Interface chemistry of an antibody Fv designed against a HigA family antitoxin

The site on the HigA family addiction module antidote protein from Mycobacteriales poses a mixed chemical problem. Its helices and loops set acidic side chains among aromatic and aliphatic ones, so a binder must accommodate charged and nonpolar surfaces together. All structures and binding outcomes described here are computed predictions, and none has been measured.

Target sequence: MADFAPTHPGEILMTEFLEPMGITQYRIAKAIDVPARRINEIVHGKRAITADTALRLSRALGLTDMFFVNMQAHYDAEIAREKLATELGAIERIA

Starting Fv: VH: QITLKESGPTLVKPTQTLTLTCTFSGFSLSTDEFGASWIRQPPGKALEWLASITYSDRKYNNPSLKSRLTVTKDTSKNQVVLTMTNMDPVDTATYYCARPGFLTEDGKMRAVWGQGTLVTVSS VL: DIQMTQSPSSLSTSVGDRVTITCRASQGIDALLAWYQQKPGKAPKLLIYAASRLASGVASRFSGSGSGTDFTFTISSLQPEDVATYFCQQRSSGPRTFGQGTKLEIK

Folding the sequences together gives this model.
Amino acid sequence: MADFAPTHPGEILMTEFLEPMGITQYRIAKAIDVPARRINEIVHGKRAITADTALRLSRALGLTDMFFVNMQAHYDAEIAREKLATELGAIERIA
Amino acid sequence: QITLKESGPTLVKPTQTLTLTCTFSGFSLSTDEFGASWIRQPPGKALEWLASITYSDRKYNNPSLKSRLTVTKDTSKNQVVLTMTNMDPVDTATYYCARPGFLTEDGKMRAVWGQGTLVTVSS
Amino acid sequence: DIQMTQSPSSLSTSVGDRVTITCRASQGIDALLAWYQQKPGKAPKLLIYAASRLASGVASRFSGSGSGTDFTFTISSLQPEDVATYFCQQRSSGPRTFGQGTKLEIK
């Protein structure tokens, strides 16, 4: 049974890309033309990765354009699923 | 030179608690936000991930060992500490700490593993 | 928990040969897979991260590919110093599980 909270896409950005590539938060922020504070808030889980920022990050890191877009959507769905477990369980299929 | 070094007891009796400290040195010691992982390897066997703590203090424990493991970080000492309770002879292994990168003087981050410490659990 | 199935468990081949090792995840892990080399008596060394990206200082004969559940590690031309055990590791979720390892030997 999985006992972990969903992993924020900002953590994946930091641990799987920036850290092993030796790219600082300042350097990636400058490369994609966003404020460094935005990157800092993202990697600390305080800010969602918007589609705008996701496309910029994916392009700069040589990933498919949808990489962070999809990751953020999946994260948001997992957070919502945990919050809405009772409400979702009460919904009956109509199609 | 950038290094990670595991320290702690090399011989532990069954049921005792093991405490291992990973200390790193080099110019990246001044970084407040760092993560590390603990991995073990029984003699002649595969690597087993134990626990991780991230740059933001988020913690992950191997579910098969979950209640036995605690990982903490002391940024002022550049240390990560693993505590593992109720040791058993099957836990005899080399214990490694690892980090995905250290900032070097040339401005590059490099992944680093410690040399490992063999911990033997026997009477 | 994401299980990693690595194959083959051992491999014996000749200097200059192409070596292929595979790793299969029990569920999708995107491209969040690492490959490590471990020589006897030594700590593991990171070779490949994010499935296909070469770690700093790693020889170009090493490469990785794949996404989703199926991943491949390749040594384009085996060298004597490549004798080691190779491990994959998924890094998609908190349990960062390793494959069982592949021992690589020279005939």
């Amino acid at each position: 049974m999985a006992d972990f909270a969903p992993t924020h896409p900002g953590e994946i950005l930091m641990t799987e890309f920036l850290e092993p590539m030796g790219i600082t938060q300042y350097r990636i922020a400058k490369a994609i033309d966003v404020p460094a504070r935005r990157i800092n808030e993202i990697v600390h889980g305080k800010r969602a990765i918007t589609a705008d920022t996701a496309l910029r990050l994916s392009r700069a890191l040589g990933l498919t354009d949808m990489f962070f877009v999809n990751m953020q959507a999946h994260y948001d769905a997992e957070i919502a699923r945990e919050k809405l477990a009772t409400e979702l369980g009460a919904i009956e299929r109509i199609a | 030179q950038i290094t990670l070094k595991e320290s702690g007891p090399t011989l532990v009796k069954p049921t005792q608690t093991l405490t291992l400290t990973c200390t790193f040195s080099g110019f990246s010691l001044s970084t407040d936000e760092f993560g590390a992982s603990w991995i073990r390897q029984p003699p002649g066997k595969a690597l087993e991930w134990l626990a991780s703590i991230t740059y933001s203090d988020r913690k992950y424990n191997n579910p098969s060992l979950k209640s036995r493991l605690t990982v903490t970080k002391d940024t002022s000492k550049n240390q990560v500490v693993l505590t593992m309770t109720n040791m058993d002879p099957v836990d005899t292994a080399t214990y490694y700490c690892a980090r995905p990168g250290f900032l070097t003087e040339d401005g590059k981050m490099r992944a680093v593993w410690g040399q490992g410490t063999l911990v033997t659990v026997s009477s | 928990d994401i299980q990693m199935t690595q194959s083959p468990s051992s491999l014996s081949t000749s200097v200059g040969d192409r070596v292929t090792i595979t790793c299969r995840a029990s569920q999708g892990i995107d491209a969040l897979l690492a490959w490590y080399q471990q020589k006897p008596g030594k700590a593991p060394k990171l070779l490949i991260y994010a499935a296909s990206r070469l770690a700093s200082g790693v020889a170009s004969r090493f490469s990785g590919s794949g996404s989703g559940t199926d991943f491949t590690f390749t040594i384009s031309s085996l060298q004597p110093e490549d004798v080691a055990t190779y491990f994959c590791q998924q890094r998609s979720s908190g349990p960062r599980t390793f494959g069982q390892g592949t021992k690589l030997e020279i005939k």

Numbering is sequential along each chain and follows no antibody scheme. Binder residues are marked VH or VL, and unmarked residues belong to the target.

The VL R91->E variant's predicted affinity for the target decreases sharply. In the starting design, this CDR-L3 arginine lies against target E16 and forms a salt bridge with it. Glutamate would turn that attraction into repulsion, which probably explains why no reliable complex is predicted. The starting design is kept.

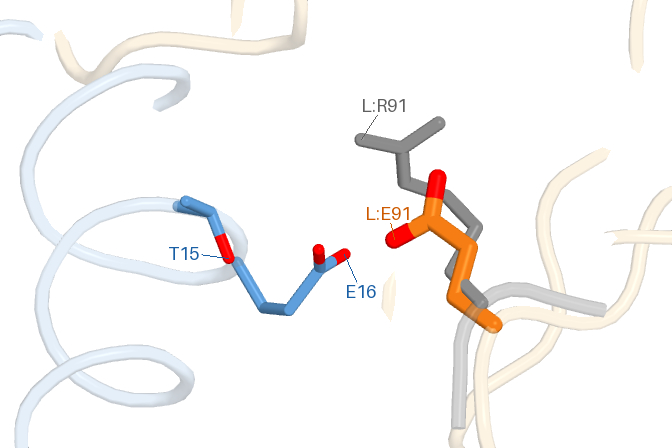
VL R91->E is overlaid on the earlier pose near T15 and E16, with the old side chain gray, the new one orange and target residues blue. Throughout, dashed lines are the polar contacts of just the one model drawn; some don't hold up in repeat predictions, and the text doesn't count them.

VH T54->L + VL R91->Y is classified by the prediction as strongly affinity-reducing. VH T54 in CDR-H2 only grazes E11, whereas VL R91 pairs with E16, and the variant has no dependable binding mode. Tyrosine cannot supply the lost positive charge, a plausible cause, although the bulkier leucine may contribute. Both mutations are dropped.

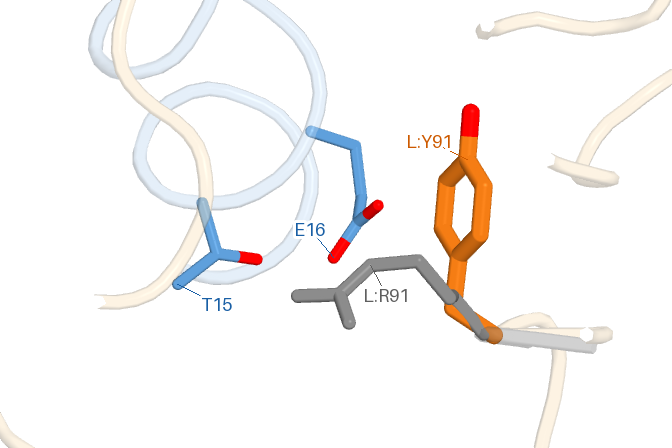
VL R91->Y is overlaid on the earlier pose beside target T15 and E16.

The VH E33->G + VH G107->Y variant is predicted to be a far weaker binder than the starting design. VH E33 in CDR-H1 hydrogen-bonds to H44, and VH G107 in CDR-H3 brushes G22. The variant cannot be placed confidently, perhaps because the hydrogen bond is removed or because tyrosine crowds the space around the former glycine. Neither mutation is kept.

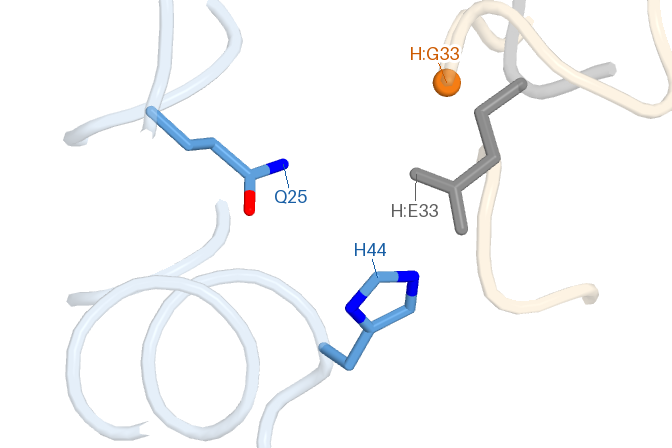
VH E33->G is shown with target Q25 and H44.

With VH Y55->T + VL G94->R, computed affinity falls far below that of the starting design. VH Y55 in CDR-H2 nestles against E11, M14, T15 and V43 and hydrogen-bonds to the V43 backbone, a span threonine is probably too short to cover. The added arginine in CDR-L3, where glycine scarcely meets F4, could also interfere. No convincing pose emerges, and the pair is discarded.

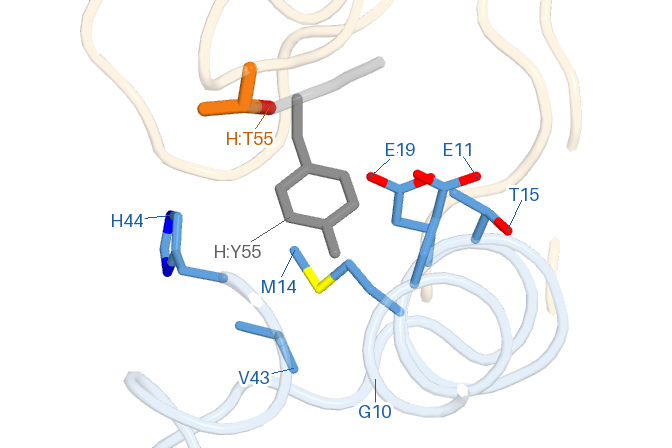
VH Y55->T is overlaid on the earlier pose among target E11, M14, T15 and V43.

In the modelled complex, VH N61->Y + VL L32->V is a roughly affinity-neutral change. VH N61 in CDR-H2 skims F4, and tyrosine there makes no lasting contact. In CDR-L1, the shorter valine keeps I12 and E16 but no longer reaches F17. Elsewhere, the backbones of VH G35 and VH F102 gain hydrogen bonds to E19 and P20, respectively, and VH P100 meets P20. Contacts from VH R58 to A5, VH M109 to G22 and VL Y49 to P20 disappear. These shifts may cancel, and the starting design stays.

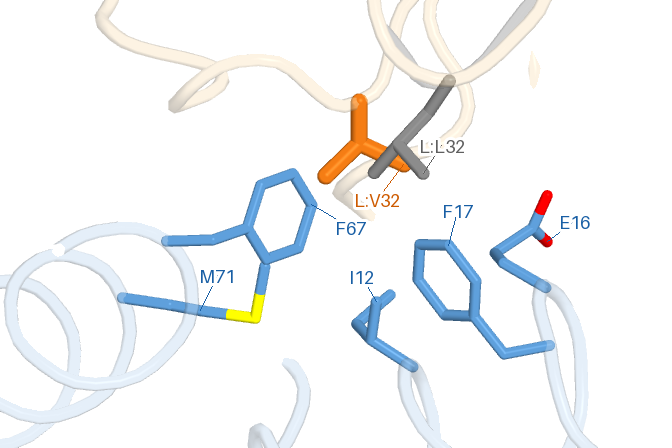
VL L32->V is shown with target I12, E16 and F17.

With VL R53->F, the binder is expected to rank above the starting design. This CDR-L2 position trades a hydrogen bond to the L61 backbone for packing against M21 and L63. An aromatic ring probably suits these nonpolar side chains better than a charged group that is costly to take out of water. The variant becomes the best design so far.

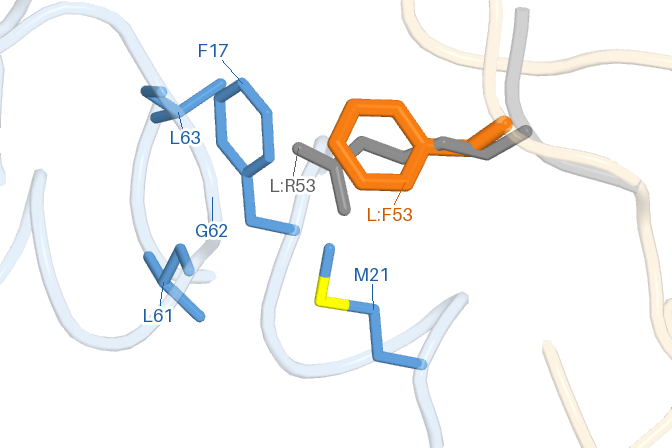
VL R53->F is shown with target M21, L61 and L63.

The VH E33->N variant's predicted affinity decreases relative to the best design so far. Glutamate hydrogen-bonds to H44, while asparagine finds no consistent partner on the target. It is shorter and uncharged, so reach, charge or both may matter opposite the histidine. The glutamate is retained.

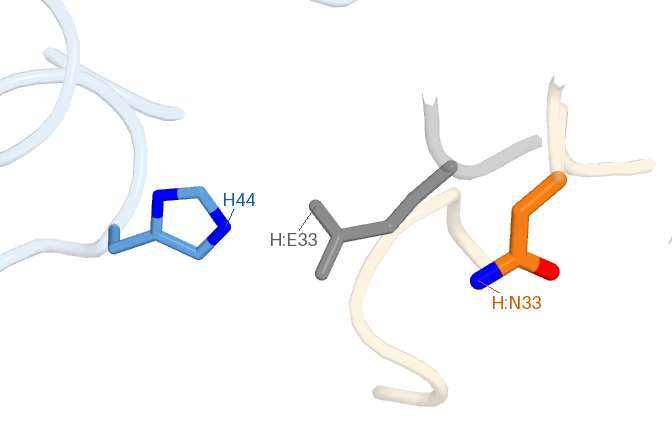
VH E33->N is shown with target H44.

VH R58->Y is classified as strongly affinity-reducing in the prediction. The CDR-H2 arginine hydrogen-bonds to the backbone of A5, in a loop near the target's N-terminus, and with tyrosine no reliable pose is found. A rigid ring probably cannot present a donor to that backbone as the long, flexible arginine does. The mutation is dropped.

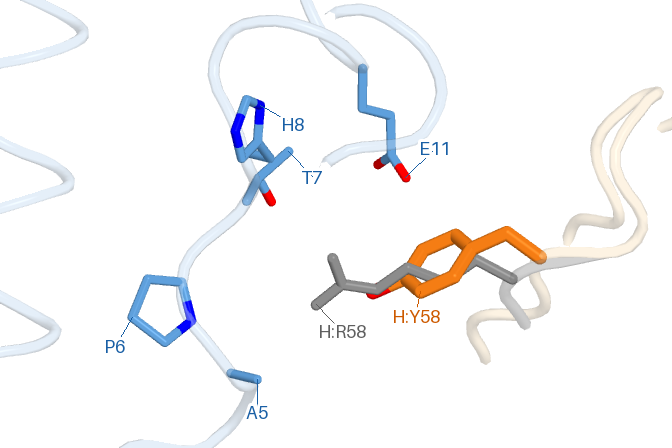
VH R58->Y is overlaid on the earlier pose near target A5, P6 and T7.

The VH Y55->M variant is modelled as a much weaker binder than the best design so far. Methionine is hydrophobic, but it lacks both the flat ring that covers E11, M14, T15 and V43 and a hydroxyl for the V43 backbone. Its placement on the target is unresolved, suggesting that nonpolar bulk alone is insufficient. Tyrosine stays.

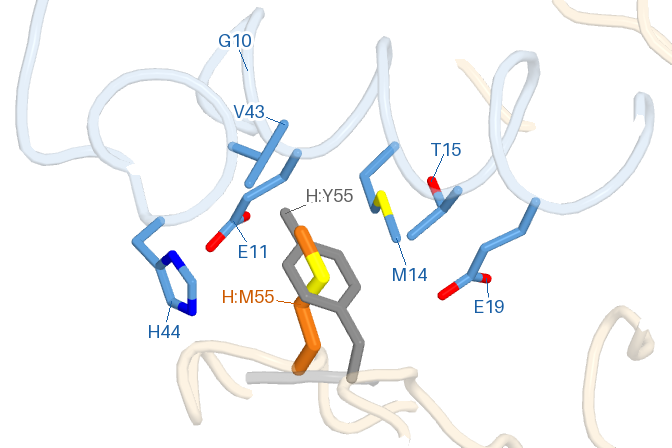
VH Y55->M is shown with target E11, M14, T15 and V43.

With VH R58->G + VL Y49->A, predicted affinity drops steeply relative to the best design so far. The truncations remove the side chain that bonds to the A5 backbone and a framework ring that rests on P20 and M21. No dependable complex results, and the two losses cannot be weighed separately. Both are rejected.

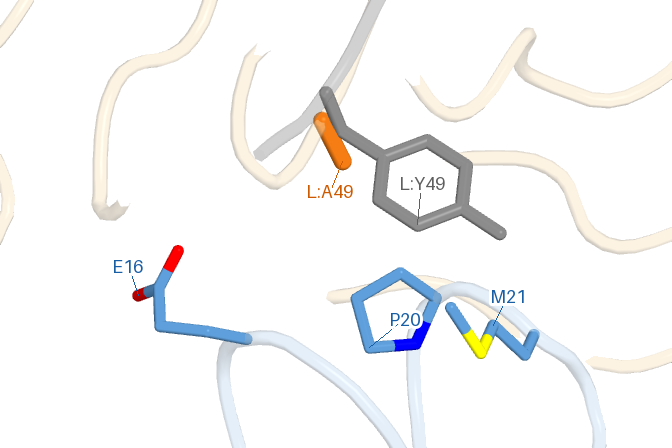
VL Y49->A is shown with target E16, P20 and M21.

In the computed complex, VH Y55->N is a strongly affinity-reducing change. Asparagine can form hydrogen bonds, but it has neither tyrosine's reach toward V43 nor its broad packing surface, and no settled pose appears. Together with the methionine result, this suggests that the position depends on the aromatic ring, perhaps along with its hydroxyl. The mutation is not kept.

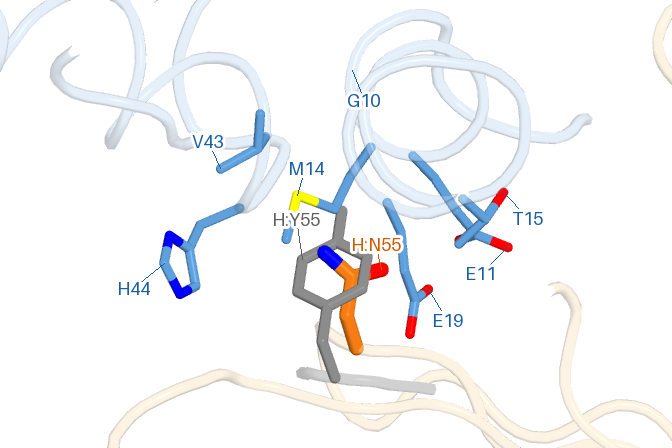
VH Y55->N is shown with target E11, M14, T15 and V43.

With VL P95->A, the binder is predicted to rank above the best design so far. Proline in CDR-L3 sits against F4, which alanine only grazes, while VH R58 recovers a hydrogen bond to the P6 backbone that the starting design also has. Reduced local contact does not explain the gain, although removing proline may let the loop settle differently. The mutation is carried forward with VL R53->F.

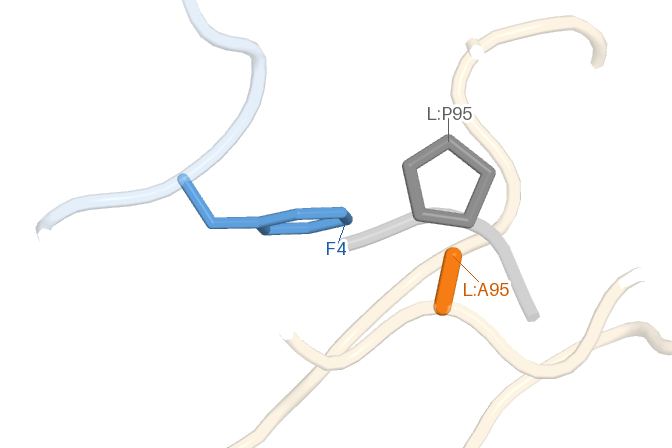
VL P95->A is shown with target F4.

The VH E33->R + VH G101->E variant's computed affinity decreases greatly. Arginine reverses the charge of the hydrogen-bond partner of H44, and glutamate puts an acid in CDR-H3 where glycine lightly touches E19 and P20. Either the lost bond or repulsion from E19 could account for the lack of a trustworthy pose. The best design so far is unchanged.

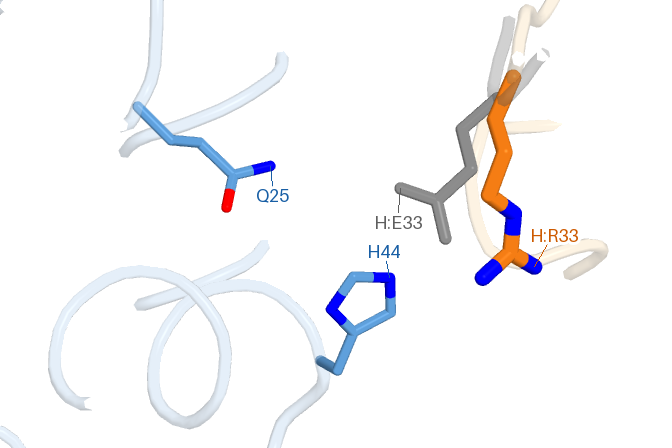
VH E33->R is overlaid on the earlier pose near target Q25 and H44.

VH N61->D + VL R91->L is predicted to be strongly affinity-reducing. Aspartate skims F4 much as asparagine does, and leucine still lies against E16 but cannot form the salt bridge. The added acid may contribute, yet the glutamate, tyrosine and leucine replacements of VL R91 all point to a need for positive charge there. The pair is discarded.

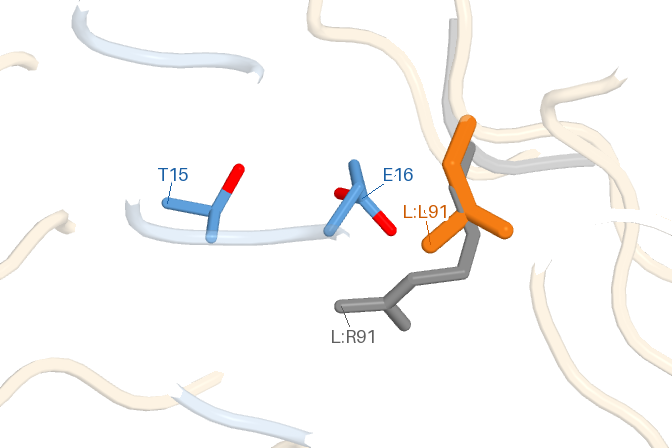
VL R91->L is shown with target T15 and E16.

The VL A31->I + VL Y49->F variant is predicted to be a stronger binder than the best design so far. Alanine in CDR-L1 makes no persistent contact, whereas isoleucine reaches F17 and F67, and the neighboring VL L32 gives up F17. The framework phenylalanine preserves the packing against P20 and M21 without a hydroxyl. Added nonpolar burial is a plausible explanation, although neither mutation is tested alone. Both are kept.

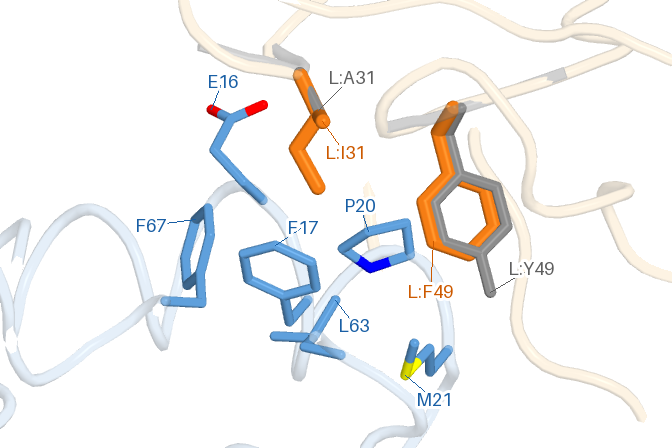
VL A31->I + VL Y49->F is shown with target F17, P20, M21 and F67.

The best design overall carries VL A31->I + VL Y49->F + VL R53->F + VL P95->A, with VH unchanged. It is predicted to bind far better than the starting design, and its interface is modelled with confidence.

Final Fv: VH: QITLKESGPTLVKPTQTLTLTCTFSGFSLSTDEFGASWIRQPPGKALEWLASITYSDRKYNNPSLKSRLTVTKDTSKNQVVLTMTNMDPVDTATYYCARPGFLTEDGKMRAVWGQGTLVTVSS VL: DIQMTQSPSSLSTSVGDRVTITCRASQGIDILLAWYQQKPGKAPKLLIFAASFLASGVASRFSGSGSGTDFTFTISSLQPEDVATYFCQQRSSGARTFGQGTKLEIK

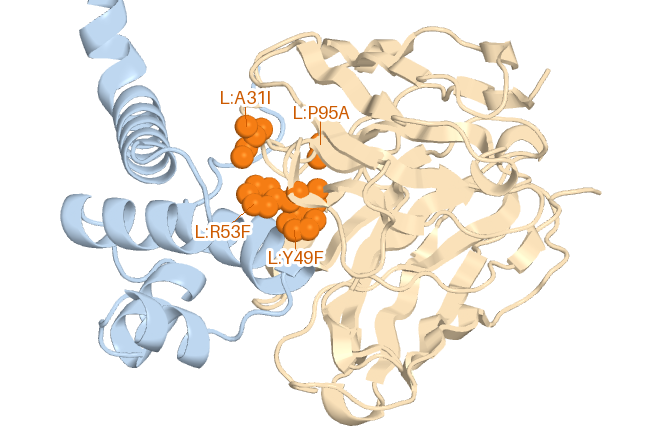
The final complex is shown with the target pale blue, the binder pale orange and the side chains that differ from the start as orange spheres.

The predictions favor a binder that gives the target's polar groups specific partners. E16 calls for positive charge, supplied by VL R91 and, in the final design, also VL R96. H44 pairs with the glutamate VH E33, and the A5 and P6 backbone with the arginine VH R58. VH Y55 provides a ring over E11, M14, T15 and V43 and a hydrogen bond to the V43 backbone. VH Y60 engages F4 and E11, although no variant tests it.

Over the nonpolar surface of F17, P20, M21, L63 and F67, the predictions favor hydrophobic side chains, namely VL F53 and the combination of VL I31 and VL F49. Near F4, they prefer alanine to proline at VL position 95. They argue against removing or reversing the charges that face E16 and H44, replacing VH R58, or exchanging VH Y55 for a smaller or nonaromatic residue.